The target is 2-amino-4-hydroxy-6-hydroxymethyldihydropteridine pyrophosphokinase, a folate biosynthesis enzyme from Pseudomonadota: MNTAYVALGANLGDPAATVLAAFAALANLPESRVSHSSSLYRTAPVGLTDQPEFVNAVAELETTLAPEALLAALFDIEERFGRIRAEKNGPRTLDLDLLLYNDQFIDLPRLTLPHPRLHLRAFVLQPLAEIAPRLAIPGRGTVAAWLPAVANQGIVRL

The starting design is a minibinder of 91 residues: QNASAEELARFIEYLDLLDLLREYLRKSGNKLDKAAAKYFKEELEKMDASTPEQRRIKREVEELIEKYGDKDGDDDDDDDFEDFVRRWYRQ

In silico complex, binder last:
């Protein structure tokens, strides 16, 4: 049994409903269960100024899926949620990101773990601190130690 | 070093932007199309660099934009660039 952390995000349509439906989809993954789910958080867009606000959360999974199989399953969930506009590269309804898989370092063309930017995002760090307050990021210290560095990012627990 | 949390947050924010610019250039073959050049120029203007480390990052962003900046008449690939930035910050 392996422990994985997955970030969930949505900012189109009804984003809170989307994130809740995504938790249910994660609970239906093969060889897996959701062991903890965070609260939902409303977050300001980072980097893009004209995007709607996001709803974000984090899930802790217990799984026997290998990291690449888990990533593929997350991609399949995203595809089922689709895109708001079906035209060329329309924005996704749901974003799922694999953050950590046990304490492993993984460096493959389509998968880098620990996720290279998780410690730079309040919308990841705050929900992680909620469900795993002592969590260490391999090679980077604890989630809690990084929270002050992202304090300038707007985030409200729902 | 007695850097404030605010100084650390700015340093991290500016380093994140520099890494985004570097990765976009790597994937695009060292090309900043019109949408990308506009985005990075606007973000550069917002940078309030007050420490030597922050100023170094700001300078590197300036130099990359100047070296690879957009040309008149580029194809419109705004959606591809916007998706790249969205993915970068939502990962």
């Amino acid at each position: 049994m392996n422990t994985a952390y997955v970030a969930l995000g949505a900012n189109l349509g009804d984003p809170a409903a989307t994130v809740l439906a995504a938790f249910a989809a994660l609970a239906n993954l093969p060889e897996s269960r959701v062991s903890h789910s965070s609260s939902l958080y409303r977050t300001a867009p980072v980097g893009l100024t004209d995007q709607p606000e996001f709803v974000n959360a984090v899930a802790e999974l217990e799984t026997t899926l290998a990291p690449e199989a888990l990533l593929a399953a997350l991609f399949d969930i995203e595809e089922r949620f689709g895109r708001i506009r079906a035209e060329k590269n329309g924005p996704r309804t749901l974003d799922l990101d694999l953050l950590l898989y046990n304490d492993q370092f993984i460096d493959l063309p389509r998968l880098t773990l620990p996720h290279p930017r998780l410690h730079l995002r309040a919308f990841v760090l705050q929900p992680l601190a909620e469900i795993a307050p002592r969590l260490a990021i391999p090679g980077r210290g604890t989630v809690a130690a990084w929270l002050p560095a992202v304090a300038n990012q707007g985030i409200v627990r729902l | 070093q007695n850097a404030s949390a605010e100084e650390l947050a700015r340093f991290i924010e500016y380093l994140d932007l520099l890494d985004l610019l570097r990765e976009y250039l790597r994937k695009s073959g060292n090309k900043l199309d019109k949408a990308a050049a506009k985005y990075f120029k606007e973000e550069l203007e917002k940078m309030d660099a007050s420490t030597p480390e922050q100023r170094r990052i700001k300078r590197e962003v300036e130099e990359l934009i100047e070296k690879y900046g957009d040309k008149d008449g580029d194809d419109d690939d705004d959606d591809d660039f916007e998706d790249f930035v969205r993915r970068w910050y939502r990962q």

The binder meets the site mainly through its two ends. On helix 1, Leu8 and Ile12 cover a nonpolar patch made of target Leu120, Trp146 and Ala149, while Asp16 forms a salt bridge with target Arg121. On helix 4, Val85 and Tyr89 lie against the target loop from Val46 to Leu48, and Trp88 rests on target Arg117. Every structure and outcome here is a computational prediction, and nothing comes from an assay. Each mutant is compared with the best design so far, called the parent.

The first mutant combines D80N and R90A and is predicted to be harmless, with no real gain. Asn80 picks up a hydrogen bond to target Asn89, and Ala90 still touches target Phe54, as the arginine does. This suggests that a long, charged side chain is dispensable at the end of helix 4, although the two substitutions could offset each other. The starting design remains the parent.

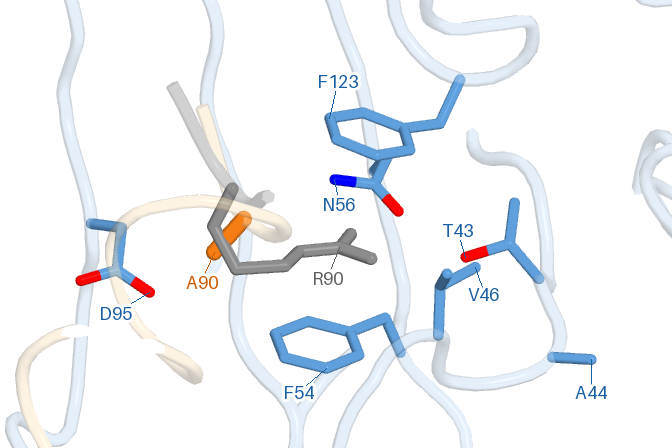
R90A is shown with the old side chain in gray, the new one in orange, and target residues including Val46, Phe54 and Phe123 in blue. The close-ups each come from a single predicted structure, whose polar contacts are dashed; only those that persist from model to model count as bonds in the text.

With A9N and D80L, the predicted effect is negative. In the parent, Ala9 only grazes target Ala149 and Asn152, and Asp80 has no stable partner on the target. The mutant cannot be placed reliably, so contacts offer no explanation, and neither substitution is kept.

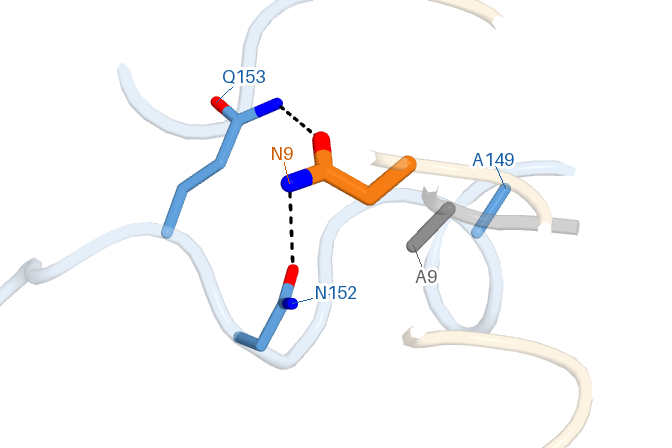
A9N is shown beside target Ala149, Asn152 and Gln153.

R90F with Q91H is predicted to strengthen binding. Where Arg90 touches only target Phe54, the phenylalanine ring also reaches Pro45, Val46, Leu48 and Phe123, a nonpolar group well suited to it. At the binder's tip, His91 gives up the glutamine's hydrogen bond to target Arg117 for one to Asp97, plus a backbone hydrogen bond with target His115. Histidine is a natural donor to a carboxylate, but either substitution could account for the gain. Both go into the new parent.

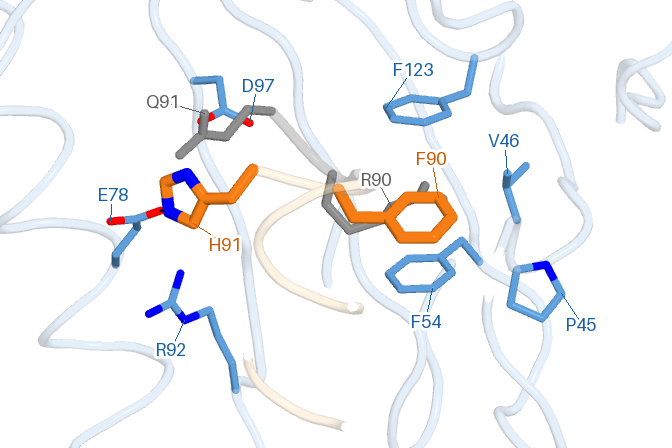
R90F and Q91H appear among target Pro45, Val46, Phe54, Asp97 and Phe123.

Changing the same pair again, with F90M and H91L, has a neutral predicted effect. Met90 touches just target Phe54 and Asp95, while Leu91 trades the histidine's hydrogen bonds for wider packing that includes target Phe123 and Val124. Binder Arg86 also loses its contacts with target Asn11, Phe54 and Asp95. The extra nonpolar contact at the tip may make up for these losses. The parent keeps Phe90 and His91.

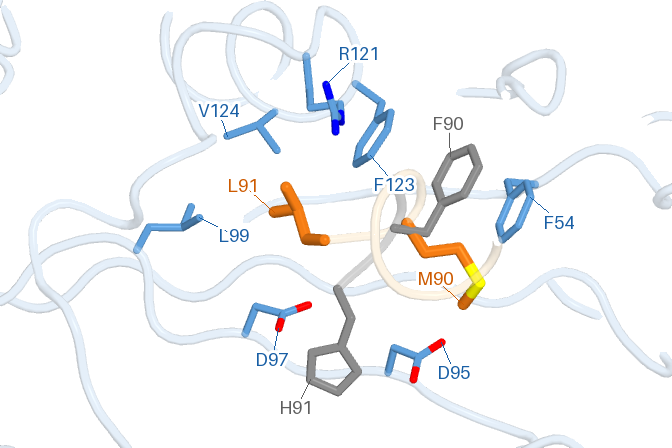
F90M and H91L are drawn with target Phe54, Asp95, Asp97, Phe123 and Val124.

The mutant carrying L8P and R86K is predicted to weaken binding. Lys86 keeps the positive charge but lies against target Gln51, without the arginine's hydrogen bond to Asn11 or salt bridge to Asp95. The previous mutant loses those at no net cost, so suspicion also falls on Pro8. It still touches target Ala149, but proline lacks the backbone NH that a helix needs and may disturb helix 1. Both are dropped.

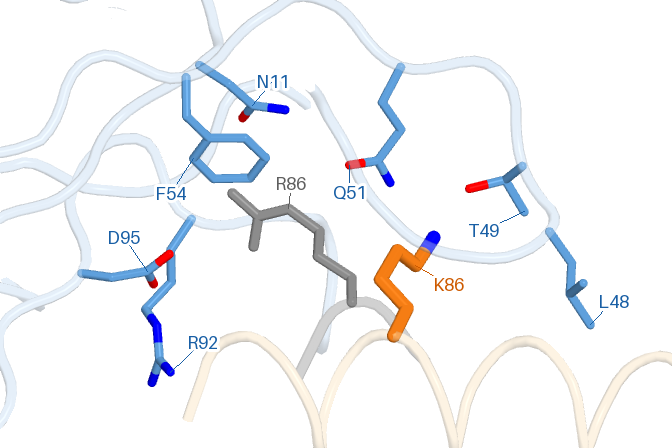
R86K is shown with target Asn11, Gln51, Phe54 and Asp95.

A9S together with D16E is predicted to be harmful. Ser9 gains a hydrogen bond to the backbone of target Ala149, and Glu16 preserves the salt bridge to target Arg121, but binder Ile12 comes away from target Leu120. Perhaps the slightly larger side chains nudge helix 1 off its nonpolar patch, costing more than the new bond returns. The parent stands.

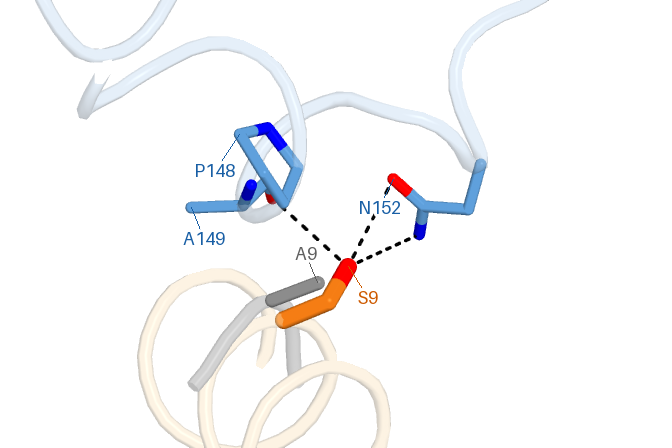
A9S is drawn next to target Pro148, Ala149 and Asn152.

E82F and R86F put two aromatic rings on helix 4, and the predicted effect is negative. Glu82 only brushes target Leu48, and Phe82 finds no lasting contact. Phe86 lies against target Pro45, Gln51 and Phe54, but the binder shifts, and its Trp88 loses backbone hydrogen bonds with target Arg117 and Arg121. The new packing seems to come at the expense of the fit elsewhere, and the pair is discarded.

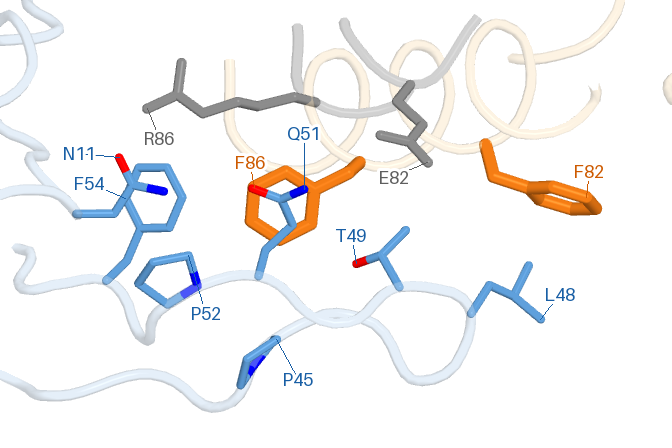
E82F and R86F appear with target Pro45, Leu48, Gln51 and Phe54.

The triple mutant D83H, W88Y and F90V is predicted to weaken binding greatly, and no dependable bound arrangement emerges. Asp83 has no regular target contact in the parent, so the other two positions are likelier causes. Tyrosine offers target Arg117 a smaller ring than tryptophan does, and valine is short and poorly suited to a helix. None is carried forward.

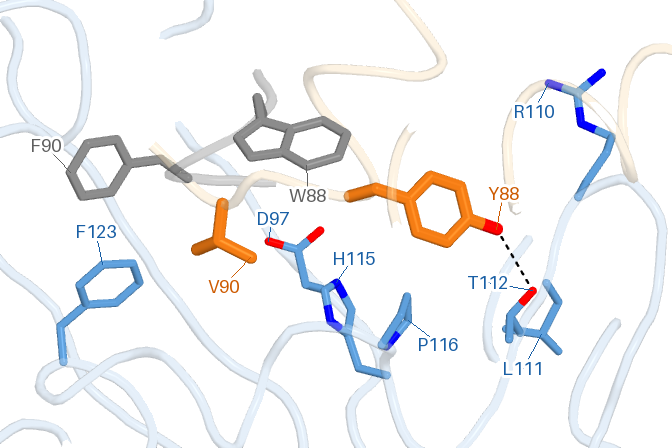
W88Y and F90V are shown with target Asp97, His115, Pro116 and Phe123.

For W88F with F90R, the predicted effect is strongly negative. This mutant also lacks a trustworthy placement and is set aside. Arg90 is compatible with the starting interface, which points toward the loss of Trp88. Its broad indole ring may provide a surface for target Arg117 that a single ring cannot match.

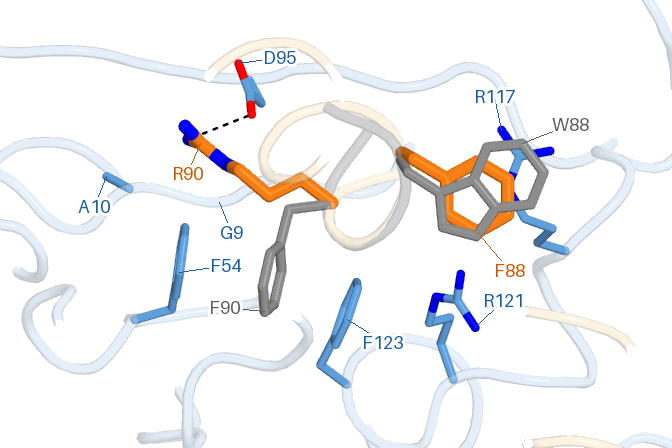
W88F and F90R are drawn with target Phe54, Arg117, Arg121 and Phe123.

Pairing F90R with L8M is predicted to be helpful. Met8 sits on target Ala149 as leucine does, and Arg90 keeps only target Phe54 from the ring's former partners. Binder Asp16 regains its packing against target Leu120, while binder Arg86 moves from target Asn11, Phe54 and Asp95 to Gln51. These contacts do not readily explain the gain, but the result adds to the case against W88F in the previous mutant. The parent now carries Met8 and Arg90.

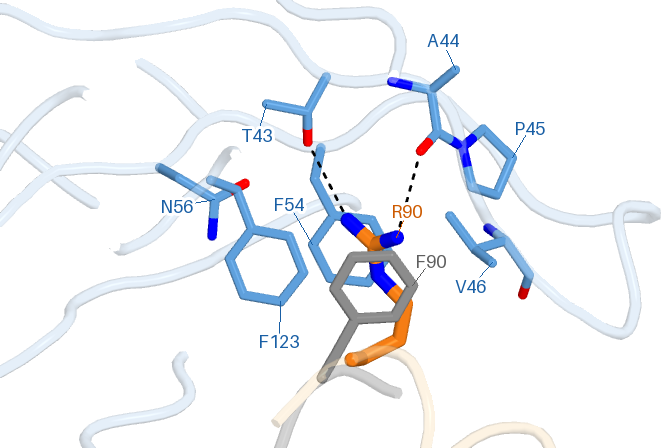
F90R is shown among target Pro45, Val46, Phe54 and Phe123.

Next come I12V and E43Q, whose predicted effect is positive. Val12, one carbon smaller, holds on to target Leu120 and Trp146 but no longer reaches Ala149 in this model. Binder position 43, on helix 2, has no consistent target contact before or after. An easier fit for helix 1 or less negative charge on an acidic binder could be responsible, though the contacts leave it open. Both substitutions are kept.

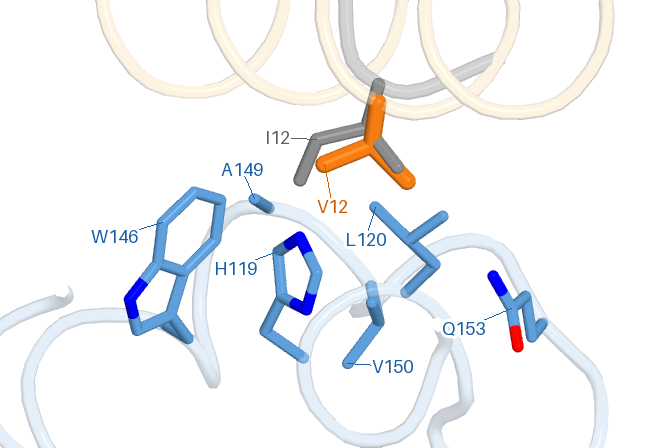
I12V appears beside target Leu120, Trp146 and Ala149.

F11R plus R86S is predicted to weaken binding. Phe11 packs against target Trp146, whereas Arg11 hardly reaches it. Ser86 turns the contact with target Gln51 into a hydrogen bond, and binder Met8 gains target Pro148. The lost aromatic packing on helix 1 is therefore the more plausible cost, and the parent is unchanged.

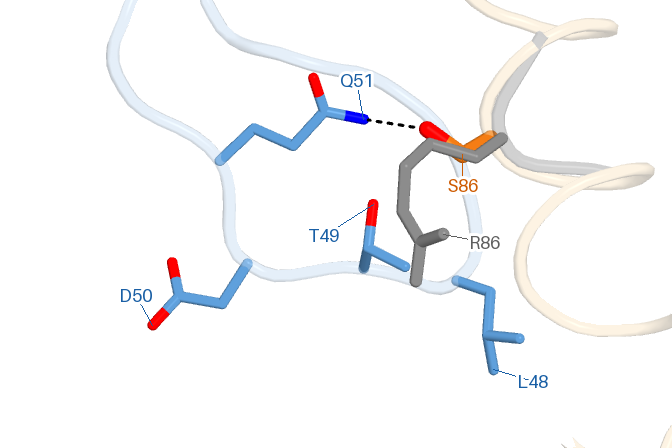
R86S is drawn with target Leu48, Thr49, Asp50 and Gln51.

The combination of V12F and H91I is predicted to be harmful. Phe12 covers target Leu120, Trp146 and Ala149, and Ile91 reaches target Leu118, Phe123 and Val124 while giving up the hydrogen bond to Asp97. The binder shifts, and its Arg86 and Arg90 lose contacts with target Gln51 and Asn11, respectively. Since leucine is tolerated at 91 in an earlier mutant, the trouble may be isoleucine's branching or the bulk of Phe12. Neither is retained.

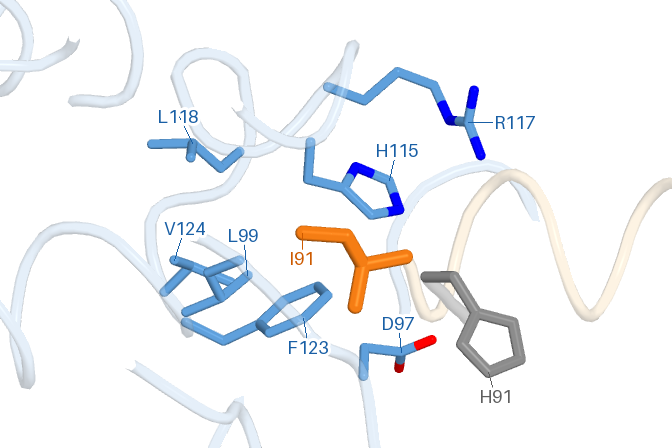
H91I is shown among target Asp97, His115, Leu118, Phe123 and Val124.

A mutant with A9S, V61I and W88F is predicted to be very harmful. Ser9, like alanine, only skims the target, and position 61 on helix 3 makes no stable contact with it either way. Phe88 still rests on target Arg117 but loses the backbone hydrogen bond with Arg121. Every mutant so far that replaces Trp88 fares much worse, suggesting that it seats this end of helix 4, although it is never changed alone. The parent stays.

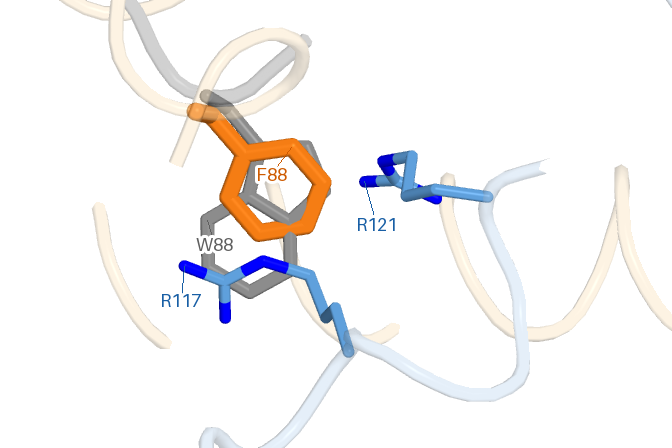
W88F is drawn with target Arg117 and Arg121.

A9Q, D19E and R86D together are predicted to strengthen binding greatly. Where Arg86 merely leans on target Gln51, Asp86 hydrogen bonds to the backbone of target Leu48 and Thr49 and to the Thr49 side chain. A short carboxylate is well suited to a loop's NH and hydroxyl groups, and binder Phe81 and Glu82 now pack against the same loop. Gln9 reaches farther than alanine, bonding to the backbone of target Pro148 and packing against Ala149 and Asn152. Glu19 loses the aspartate's faint contact with target Leu120, so positions 9 and 86 are the likely contributors, in unknown shares. All three enter the parent.

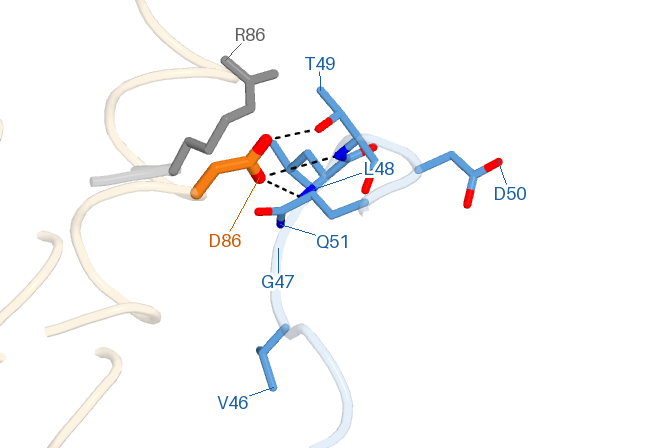
R86D is shown along the target stretch from Val46 to Gln51.

With Y39L and H91R, the predicted effect is strongly negative. Leu39, on helix 2, keeps the tyrosine's contact with target Leu48, and Arg91 forms salt bridges with target Glu78, Asp95 and Asp97. That looks attractive locally, but binder Met8, Phe11 and Phe81 lose their packing on target Pro148, Trp146 and Leu48, respectively. Accommodating the long arginine, or removing the tyrosine ring, may unsettle the rest of the interface. Neither is adopted.

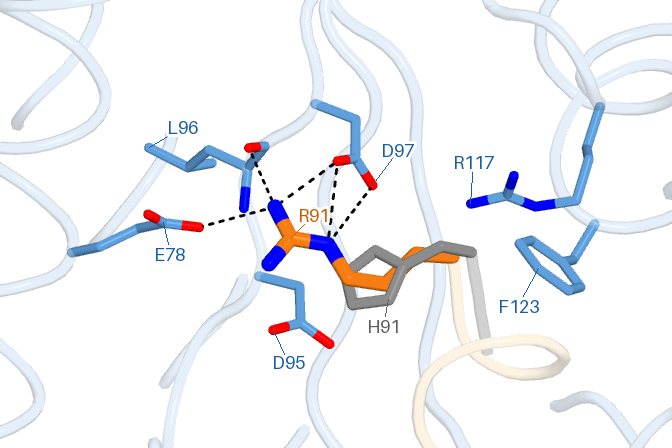
H91R appears with target Glu78, Asp95, Leu96 and Asp97.

The best design overall carries L8M, A9Q, I12V, D19E, E43Q, R86D and Q91H. Its interface is modelled with confidence, and it is predicted to bind far better than the start: QNASAEEMQRFVEYLDLLELLREYLRKSGNKLDKAAAKYFKEQLEKMDASTPEQRRIKREVEELIEKYGDKDGDDDDDDDFEDFVDRWYRH

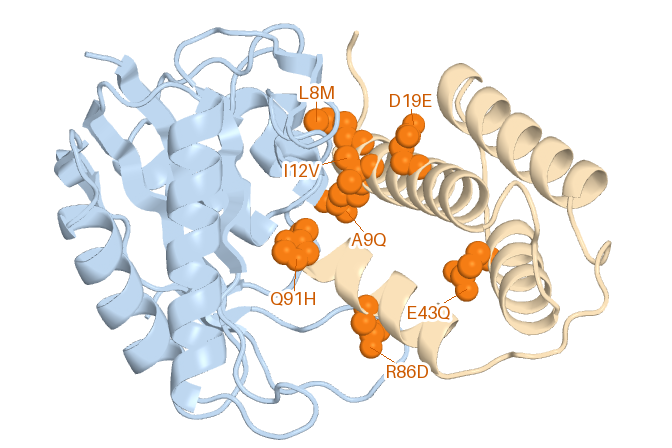
The whole final complex is shown with the target in pale blue, the binder in pale orange and the side chains that differ from the start as orange spheres.

On helix 1, the predictions favor nonpolar side chains over target Leu120, Trp146 and Ala149: Met8, an aromatic Phe11 and a compact Val12. These are flanked by Gln9, which reaches the target backbone, and Asp16, which pairs with target Arg121. At the other end they favor Asp86 for the target's Leu48 and Thr49, nonpolar support for that loop from binder Tyr39, Phe81, Val85 and Tyr89, Trp88 against target Arg117, and His91 at target Asp97. Position 90 is more permissive, with alanine, methionine, phenylalanine and arginine all able to touch target Phe54.

Because the substitutions come in groups, the warnings are inferences. The predictions argue most consistently against a smaller ring at binder position 88. They also disfavor proline in helix 1, arginine at 11 or 91, and bulky additions that win local contacts while displacing the rest of the binder.